Target, a glutamyl-tRNA amidotransferase sequence (possibly a single domain) from unclassified Chloroflexota: MSLQDRVQTDIAAAMRAGDGLRRDVLRMVSSAAYNVEKRQGRPLTDDEYLAVLSREVKTRRESVEAFRAGGREDLVAKEETEIAIIGEYLPAALSEDEIAALVREGIAATGASSARDMGKVMGWLAPRTRGRADGKRLSELVVQALASADLAAHDVGTH

Starting design, a 72-residue minibinder: MDRYYEIFSELLEEAYDSLSDDEREYGEKARDAVRDNGSLAFTRALARRFAEYVDPDIARELLEEFEERIRR

Folding the sequences together gives this model.
Amino acid sequence: MSLQDRVQTDIAAAMRAGDGLRRDVLRMVSSAAYNVEKRQGRPLTDDEYLAVLSREVKTRRESVEAFRAGGREDLVAKEETEIAIIGEYLPAALSEDEIAALVREGIAATGASSARDMGKVMGWLAPRTRGRADGKRLSELVVQALASADLAAHDVGTH
Amino acid sequence: MDRYYEIFSELLEEAYDSLSDDEREYGEKARDAVRDNGSLAFTRALARRFAEYVDPDIARELLEEFEERIRR
């Protein structure tokens, strides 16, 4: 079964289940794929369909950044929900929990304790995350984890 | 003067008769948010959300026209 066939089947299933959000997101993906198909004048291969899915996720990640910077956490939440739905059709990307676990493991493995150690952690993560995680999100999580580790070390030292 | 607000407003007005009452209300709220926040990234994200809310054929034309006008 092609990716296109799976998406079309899942639109029908979402309709039967009353899952309007999933239906609408998958219809948006299908529309984006159709526009590419029209432009090139032939059916999409699975690899071309995956490129459509990846672009739809990337666009929504950019919107998350913009809406967060604008203080619109309601719009951020909507974008993140749609990213999760589209992500079900991408090859085995690492989940949020899997990324968080790898970040913690990388910090422990490298002995990192502050933002100065960012390069060590990213170097450890690179072969373990290649092609399966958004590099910008990965680096942001590492920065956040190192900042938290630095604060925790400081607090512990104070008694 | 907010260039992105003006562009968004023009496109909303050009499409207005083709929109339902709910779509018009959504578009007007998005336009006002653009005025308040103003960045290109924020405006682009809202234009996409609005376009996805309306009829797909209208949406595609609006987004193409939006991107063309912001390049000026």

The site is a largely helical surface of the target. Along the binder's third helix, F42, A45, L46 and R49 gather around target F67, while R48, R49 and E52 face a charged patch that includes target R60, K78, E79 and E82. All structures and binding outcomes here come from computer models of the complex, and none is measured.

## Variant 1

Introducing A to I at position 41, F to L at 42, L to G at 46 and R to K at 49 sharply lowers predicted affinity, and no reliable pose emerges. Binder F42, L46 and R49 all lie against target F67 beforehand. Shrinking them plausibly strips that ring of its cover, and glycine tends to destabilize helices, but no single substitution can be blamed.

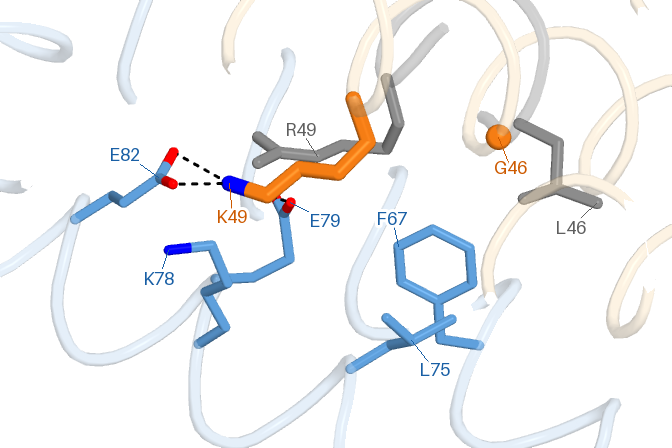
R to K at 49 and L to G at 46 near target F67, K78, E79 and E82, with old side chains gray, new ones orange and target residues blue. Dashes in these pictures mark polar contacts in a single prediction; the text follows the consensus of the predictions, so the two can differ.

## Variant 2

According to the structural model, E to R at positions 52 and 61 increases binding. Binder E52 pairs with target R60 but sits near the like charges of target E56 and E82. Arginine keeps the contact with target M28 and forms salt bridges to E79 and E82, which may outweigh its own proximity to R60. Binder R48 meanwhile trades target S63 and E79 for a salt bridge to E62. Position 61 makes no lasting contact, so 52 is the likelier cause, though it is not isolated. Both substitutions are carried forward.

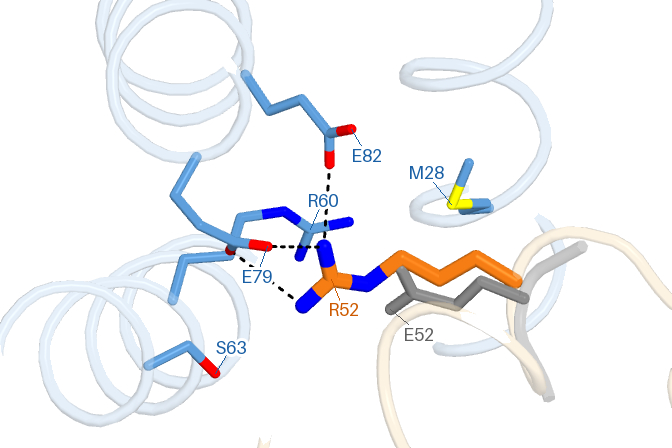
E to R at 52 with target M28, R60, E79 and E82.

## Variant 3

The thing to know about N to Q at position 37 with R to Y at 49 is that it greatly weakens the predicted interaction. Position 37 only grazes target G70 either way. Tyrosine at 49 still lies against target F67 and K78 and reaches L75, but loses the salt bridges to E79 and E82, which suggests that packing cannot replace charge here.

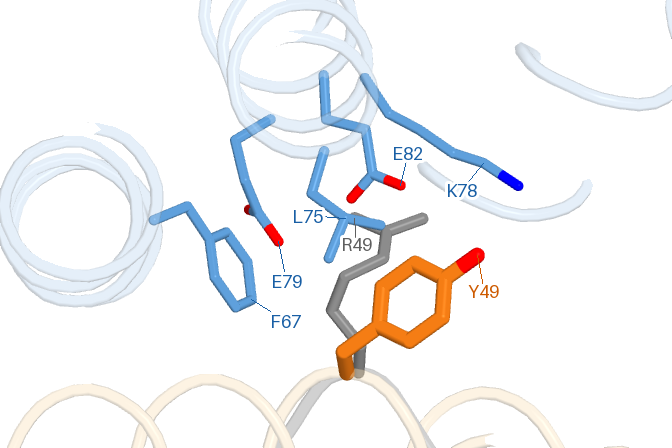
R to Y at 49 with target F67, L75, K78, E79 and E82.

## Variant 4

Introducing N to M at position 37, A to V at 41, R to Q at 48 and P to L at 56 cuts expected affinity heavily and leaves the pose uncertain. Neutral glutamine cannot reproduce binder R48's salt bridge to target E62. The other positions only brush the target, so that loss is a candidate explanation, although changes to the binder's shape could also matter.

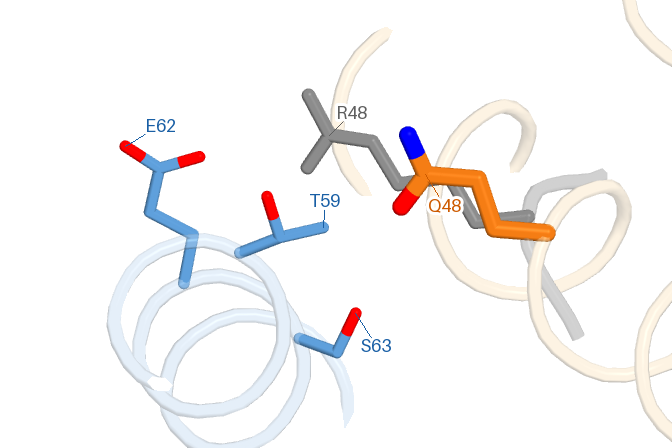
R to Q at 48 with target T59, E62 and S63.

## Variant 5

According to the model, I to L at position 7, N to D at 37, L to A at 46 and R to E at 52 greatly decrease binding, with no dependable placement of the binder. Alanine offers target F67 less surface, and glutamate returns a negative charge to the neighborhood of target E79 and E82. Either could contribute.

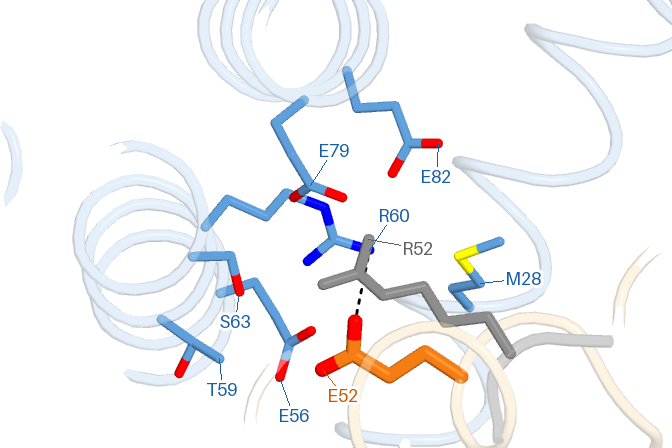
R to E at 52 with target M28, E56, R60, E79 and E82.

## Variant 6

The thing to know about A to I at position 41, A to Q at 45, R to K at 48 and P to V at 56 is that they weaken the modeled interaction. Binder Q45 adds a hydrogen bond to target S63, but K48 loses the salt bridge to target E62. The binder shifts, pulling its F42 off target G70 and its R49 off target F67 and K78. New contacts elsewhere apparently do not compensate.

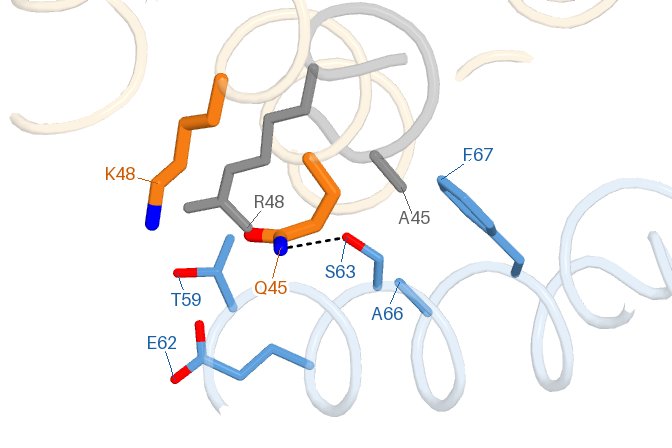
A to Q at 45 and R to K at 48 with target T59, E62, S63 and F67.

## Variant 7

Introducing D to P at position 55 keeps predicted affinity about the same. Neither residue holds a contact with the target, and this binder loop seems to tolerate proline's rigid backbone. The best design so far keeps D55.

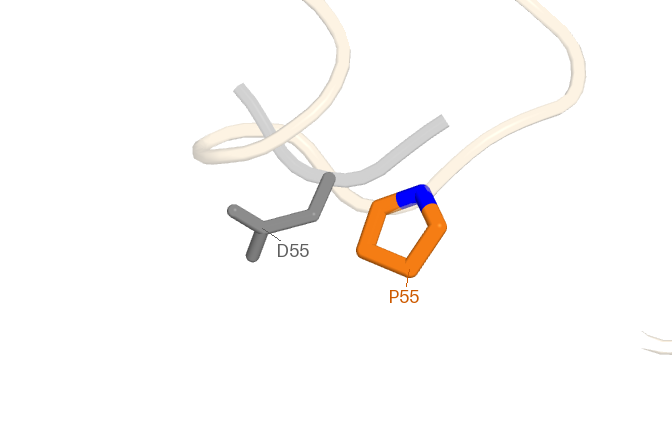
D to P at 55, with no target residue close enough to draw.

## Variant 8

According to the model, F to M at position 42, A to L at 45, R to W at 52 and P to L at 56 decrease binding steeply, and the pose is unresolved. The set removes an aromatic ring beside target F67, adds bulk against target S63 and gives up the charge facing target E79 and E82. These effects cannot be separated.

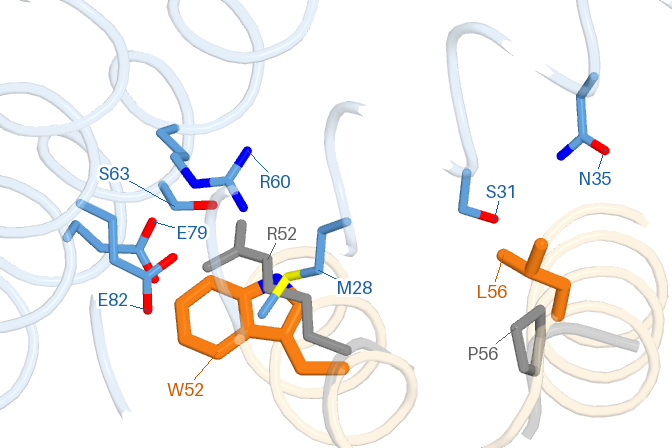
R to W at 52 and P to L at 56, laid onto the earlier design's pose, near target M28, S31, R60 and E82.

## Variant 9

The thing to know about F to H at position 42 is that it weakens the predicted interaction. Phenylalanine spans target F67, G70 and R72, whereas histidine keeps only F67, and binder R49 also packs less against target E79. The smaller, more polar ring seems to cover this patch poorly.

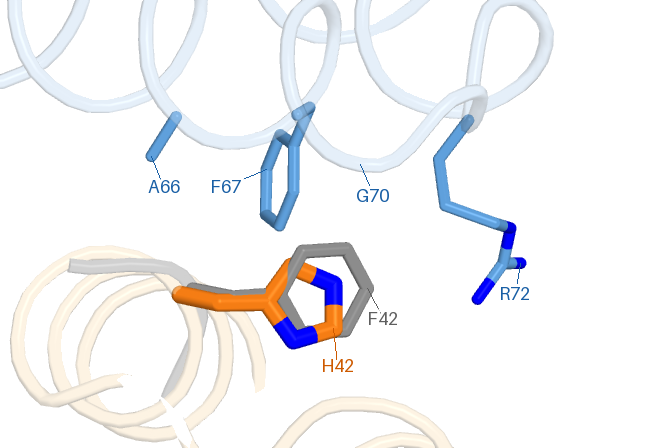
F to H at 42 with target F67, G70 and R72.

## Variant 10

Introducing A to I at position 45 lowers computed affinity by a wide margin. Alanine fits against target S63 and F67, while isoleucine keeps only F67 and the binder moves. Binder R48 loses its salt bridge to target E62, and R49 comes away from target F67 and K78. The branched side chain is probably too large for the gap.

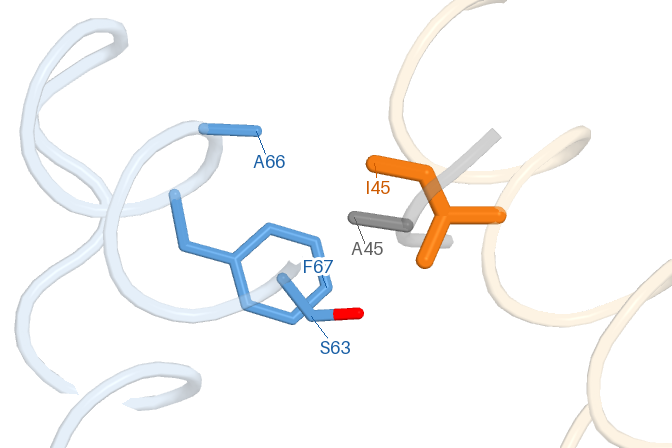
A to I at 45 with target S63, A66 and F67.

## Variant 11

According to the model, F to Y at position 42 with R to S at 49 strongly decreases binding. Tyrosine retains target F67 and R72 but loses G70. Serine is short and uncharged, so the packing at 49 fades and the salt bridges to target E79 and E82 disappear. That looks like the greater loss, though the tyrosine is not tested alone.

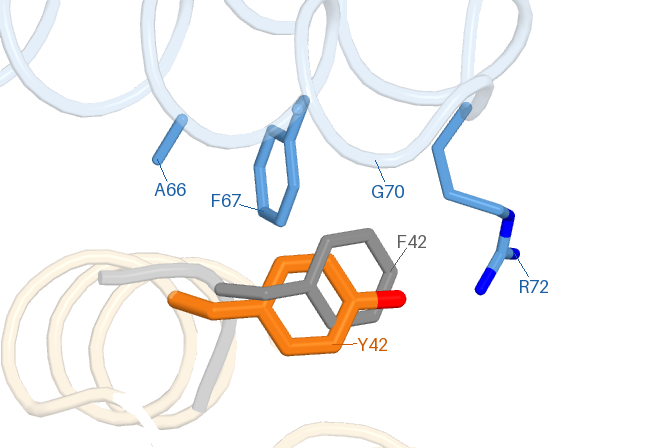
F to Y at 42 with target F67, G70 and R72.

## Variant 12

The thing to know about F to I at position 42 is that it severely weakens the modeled interaction. Isoleucine still reaches target F67, G70 and R72, but from a shifted pose in which binder R48 loses target E62 and binder R49 leaves target F67. The flat ring may help seat the whole helix, which hydrophobicity alone does not achieve.

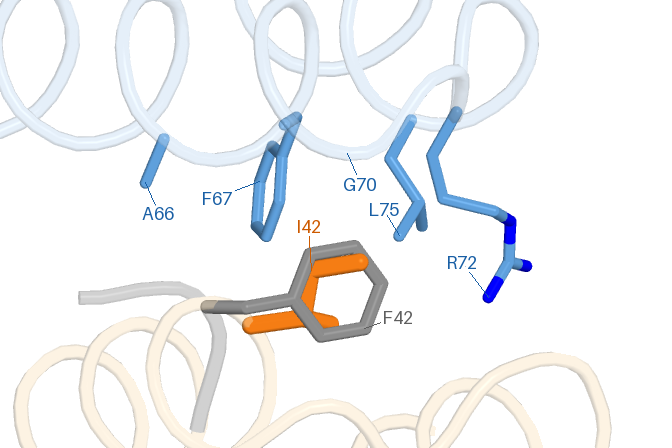
F to I at 42 with target F67, G70, R72 and L75.

## Variant 13

Introducing L to M at position 46 raises predicted affinity, and the substitution is kept. Both residues rest on target F67, so the contacts do not explain the gain. Flexible, unbranched methionine may settle more closely against the ring, and sulfur often interacts well with aromatics.

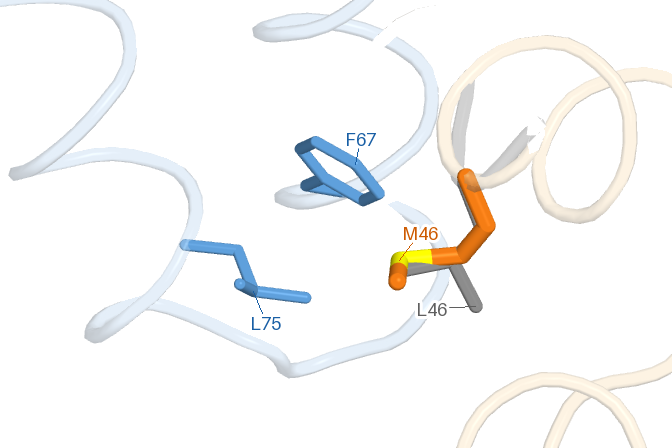
L to M at 46 with target F67 and L75.

## Variant 14

According to the model, N to Y at position 37, A to F at 45, R to K at 48 and R to Y at 52 decrease binding drastically, with no trustworthy pose. Phenylalanine likely crowds the gap beside target S63 and F67. Arginines that pair with target E62, E79 and E82 are replaced too, so the cause may be shared.

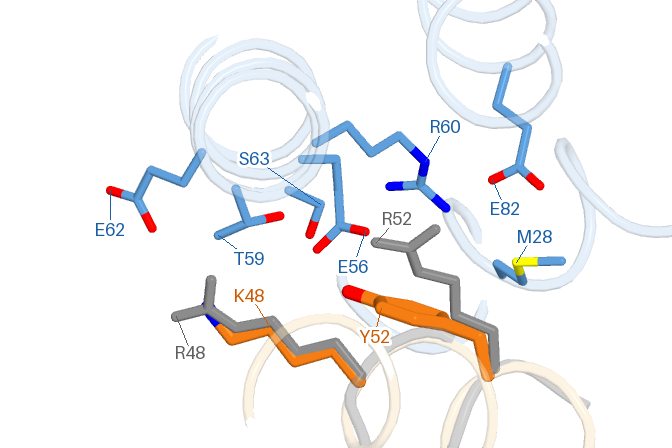
R to Y at 52 and R to K at 48, laid onto the earlier design's pose, near target M28, R60, E62 and E82.

## Variant 15

The thing to know about E to D at position 10, V to A at 34, G to P at 38 and A to G at 59 is that they strengthen the predicted interaction. None of these binder positions contacts the target steadily, before or after, yet binder D57 gains a salt bridge to target K38. A small adjustment of the binder's shape could be responsible. No single substitution can be credited, and all are carried forward.

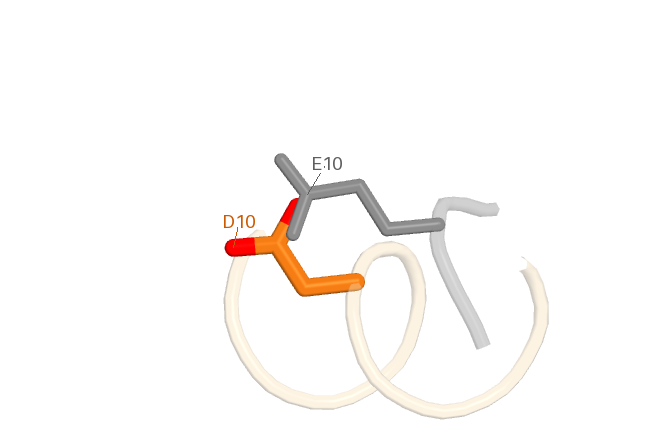
E to D at 10, with no target residue near enough to show.

## Variant 16

Introducing F to V at position 42 lowers expected affinity. Valine keeps target F67 and R72 but loses G70, and the pose shifts. The binder's backbone gains hydrogen bonds to target R72, but its R48 leaves target T59 and E62 and its R49 leaves F67. As with isoleucine, a branched side chain seems to seat the helix differently.

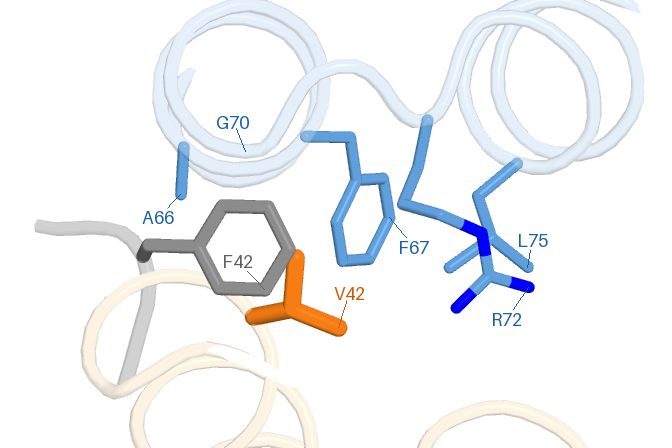
F to V at 42 with target F67, G70, R72 and L75.

## Variant 17

According to the model, A to V at position 45, M to L at 46, R to D at 52 and E to N at 64 greatly decrease binding, and no pose is convincing. Leucine undoes an earlier predicted gain at target F67, valine adds branching in a tight space, and aspartate would face target E79 and E82. Each may play a part.

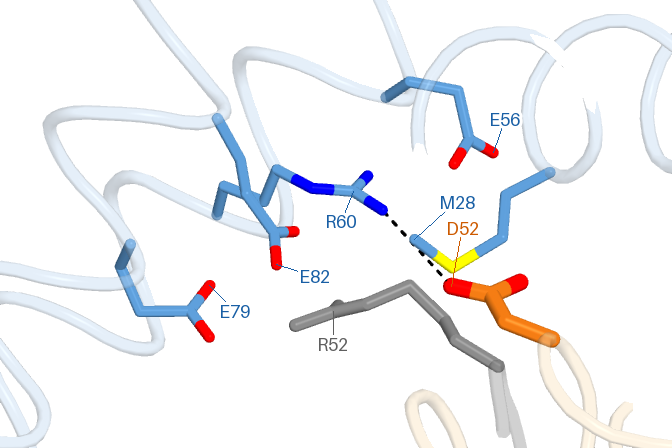
R to D at 52 with target M28, E56, R60, E79 and E82.

## Variant 18

The thing to know about R to H at position 52 is that it leaves the predicted interaction roughly unchanged. Histidine keeps target M28 and loses the salt bridges to E79 and E82, but also escapes the like charge of target R60. Binder R48 gains a hydrogen bond to the backbone of target T59, while binder P56 and D57 lose target S31 and K38. The gains and losses may cancel, and the earlier benefit of arginine may have come partly from removing glutamate. R52 stays.

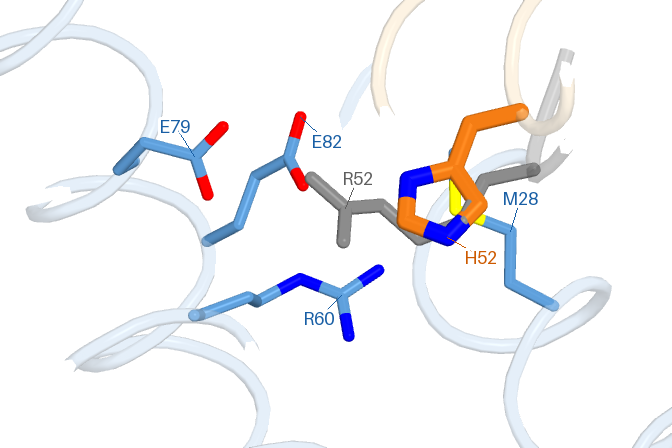
R to H at 52 with target M28, R60, E79 and E82.

## Variant 19

Introducing S to T at position 39 keeps computed affinity essentially level. This binder loop position has no persistent target contact with either of these similar side chains. The substitution is not carried forward.

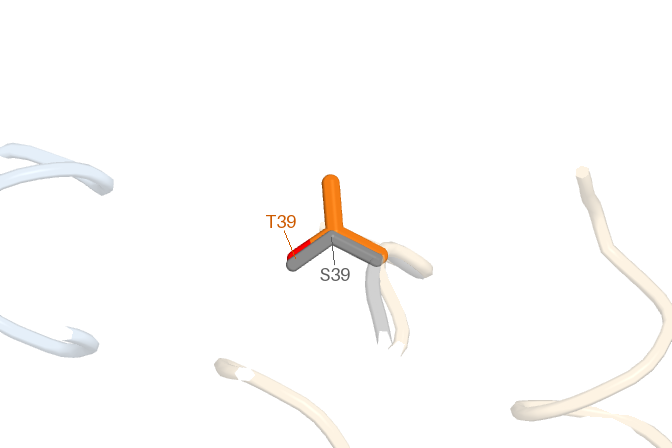
S to T at 39, with no target residue within drawing range.

## The resulting design

The best design overall is variant 15, which also carries the substitutions of variants 2 and 13: MDRYYEIFSDLLEEAYDSLSDDEREYGEKARDAARDNPSLAFTRAMARRFARYVDPDIGRRLLEEFEERIRR

It is predicted to bind far better than the starting design, and its modeled interface is confident.

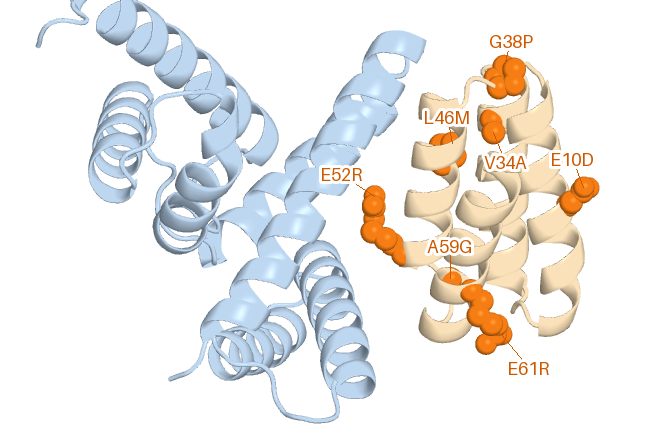
The whole final complex, with the target pale blue, the binder pale orange and side chains that differ from the start as orange spheres.

## What this target wants

The predictions favor close, nonpolar cover for target F67 from the binder's third helix. That means phenylalanine at 42, also spanning target G70 and R72, a small alanine at 45, and methionine in preference to leucine at 46.

Beside this patch, they favor arginines facing the target's glutamates: binder R48 with E62, and R49 with E79 and E82. Replacements at 48 and 49 all fare worse in the models, though always alongside other substitutions. Position 52 lies on target M28 and accepts arginine or histidine. At the edge, binder P56 rests on target S31 and D57 pairs with target K38.

The predictions argue against histidine or branched side chains at 42, added bulk at 45 and, less directly, an acid at 52 or loss of the charge at 49. New contacts are a poor trade when they come with a shift that pulls the third helix from its partners.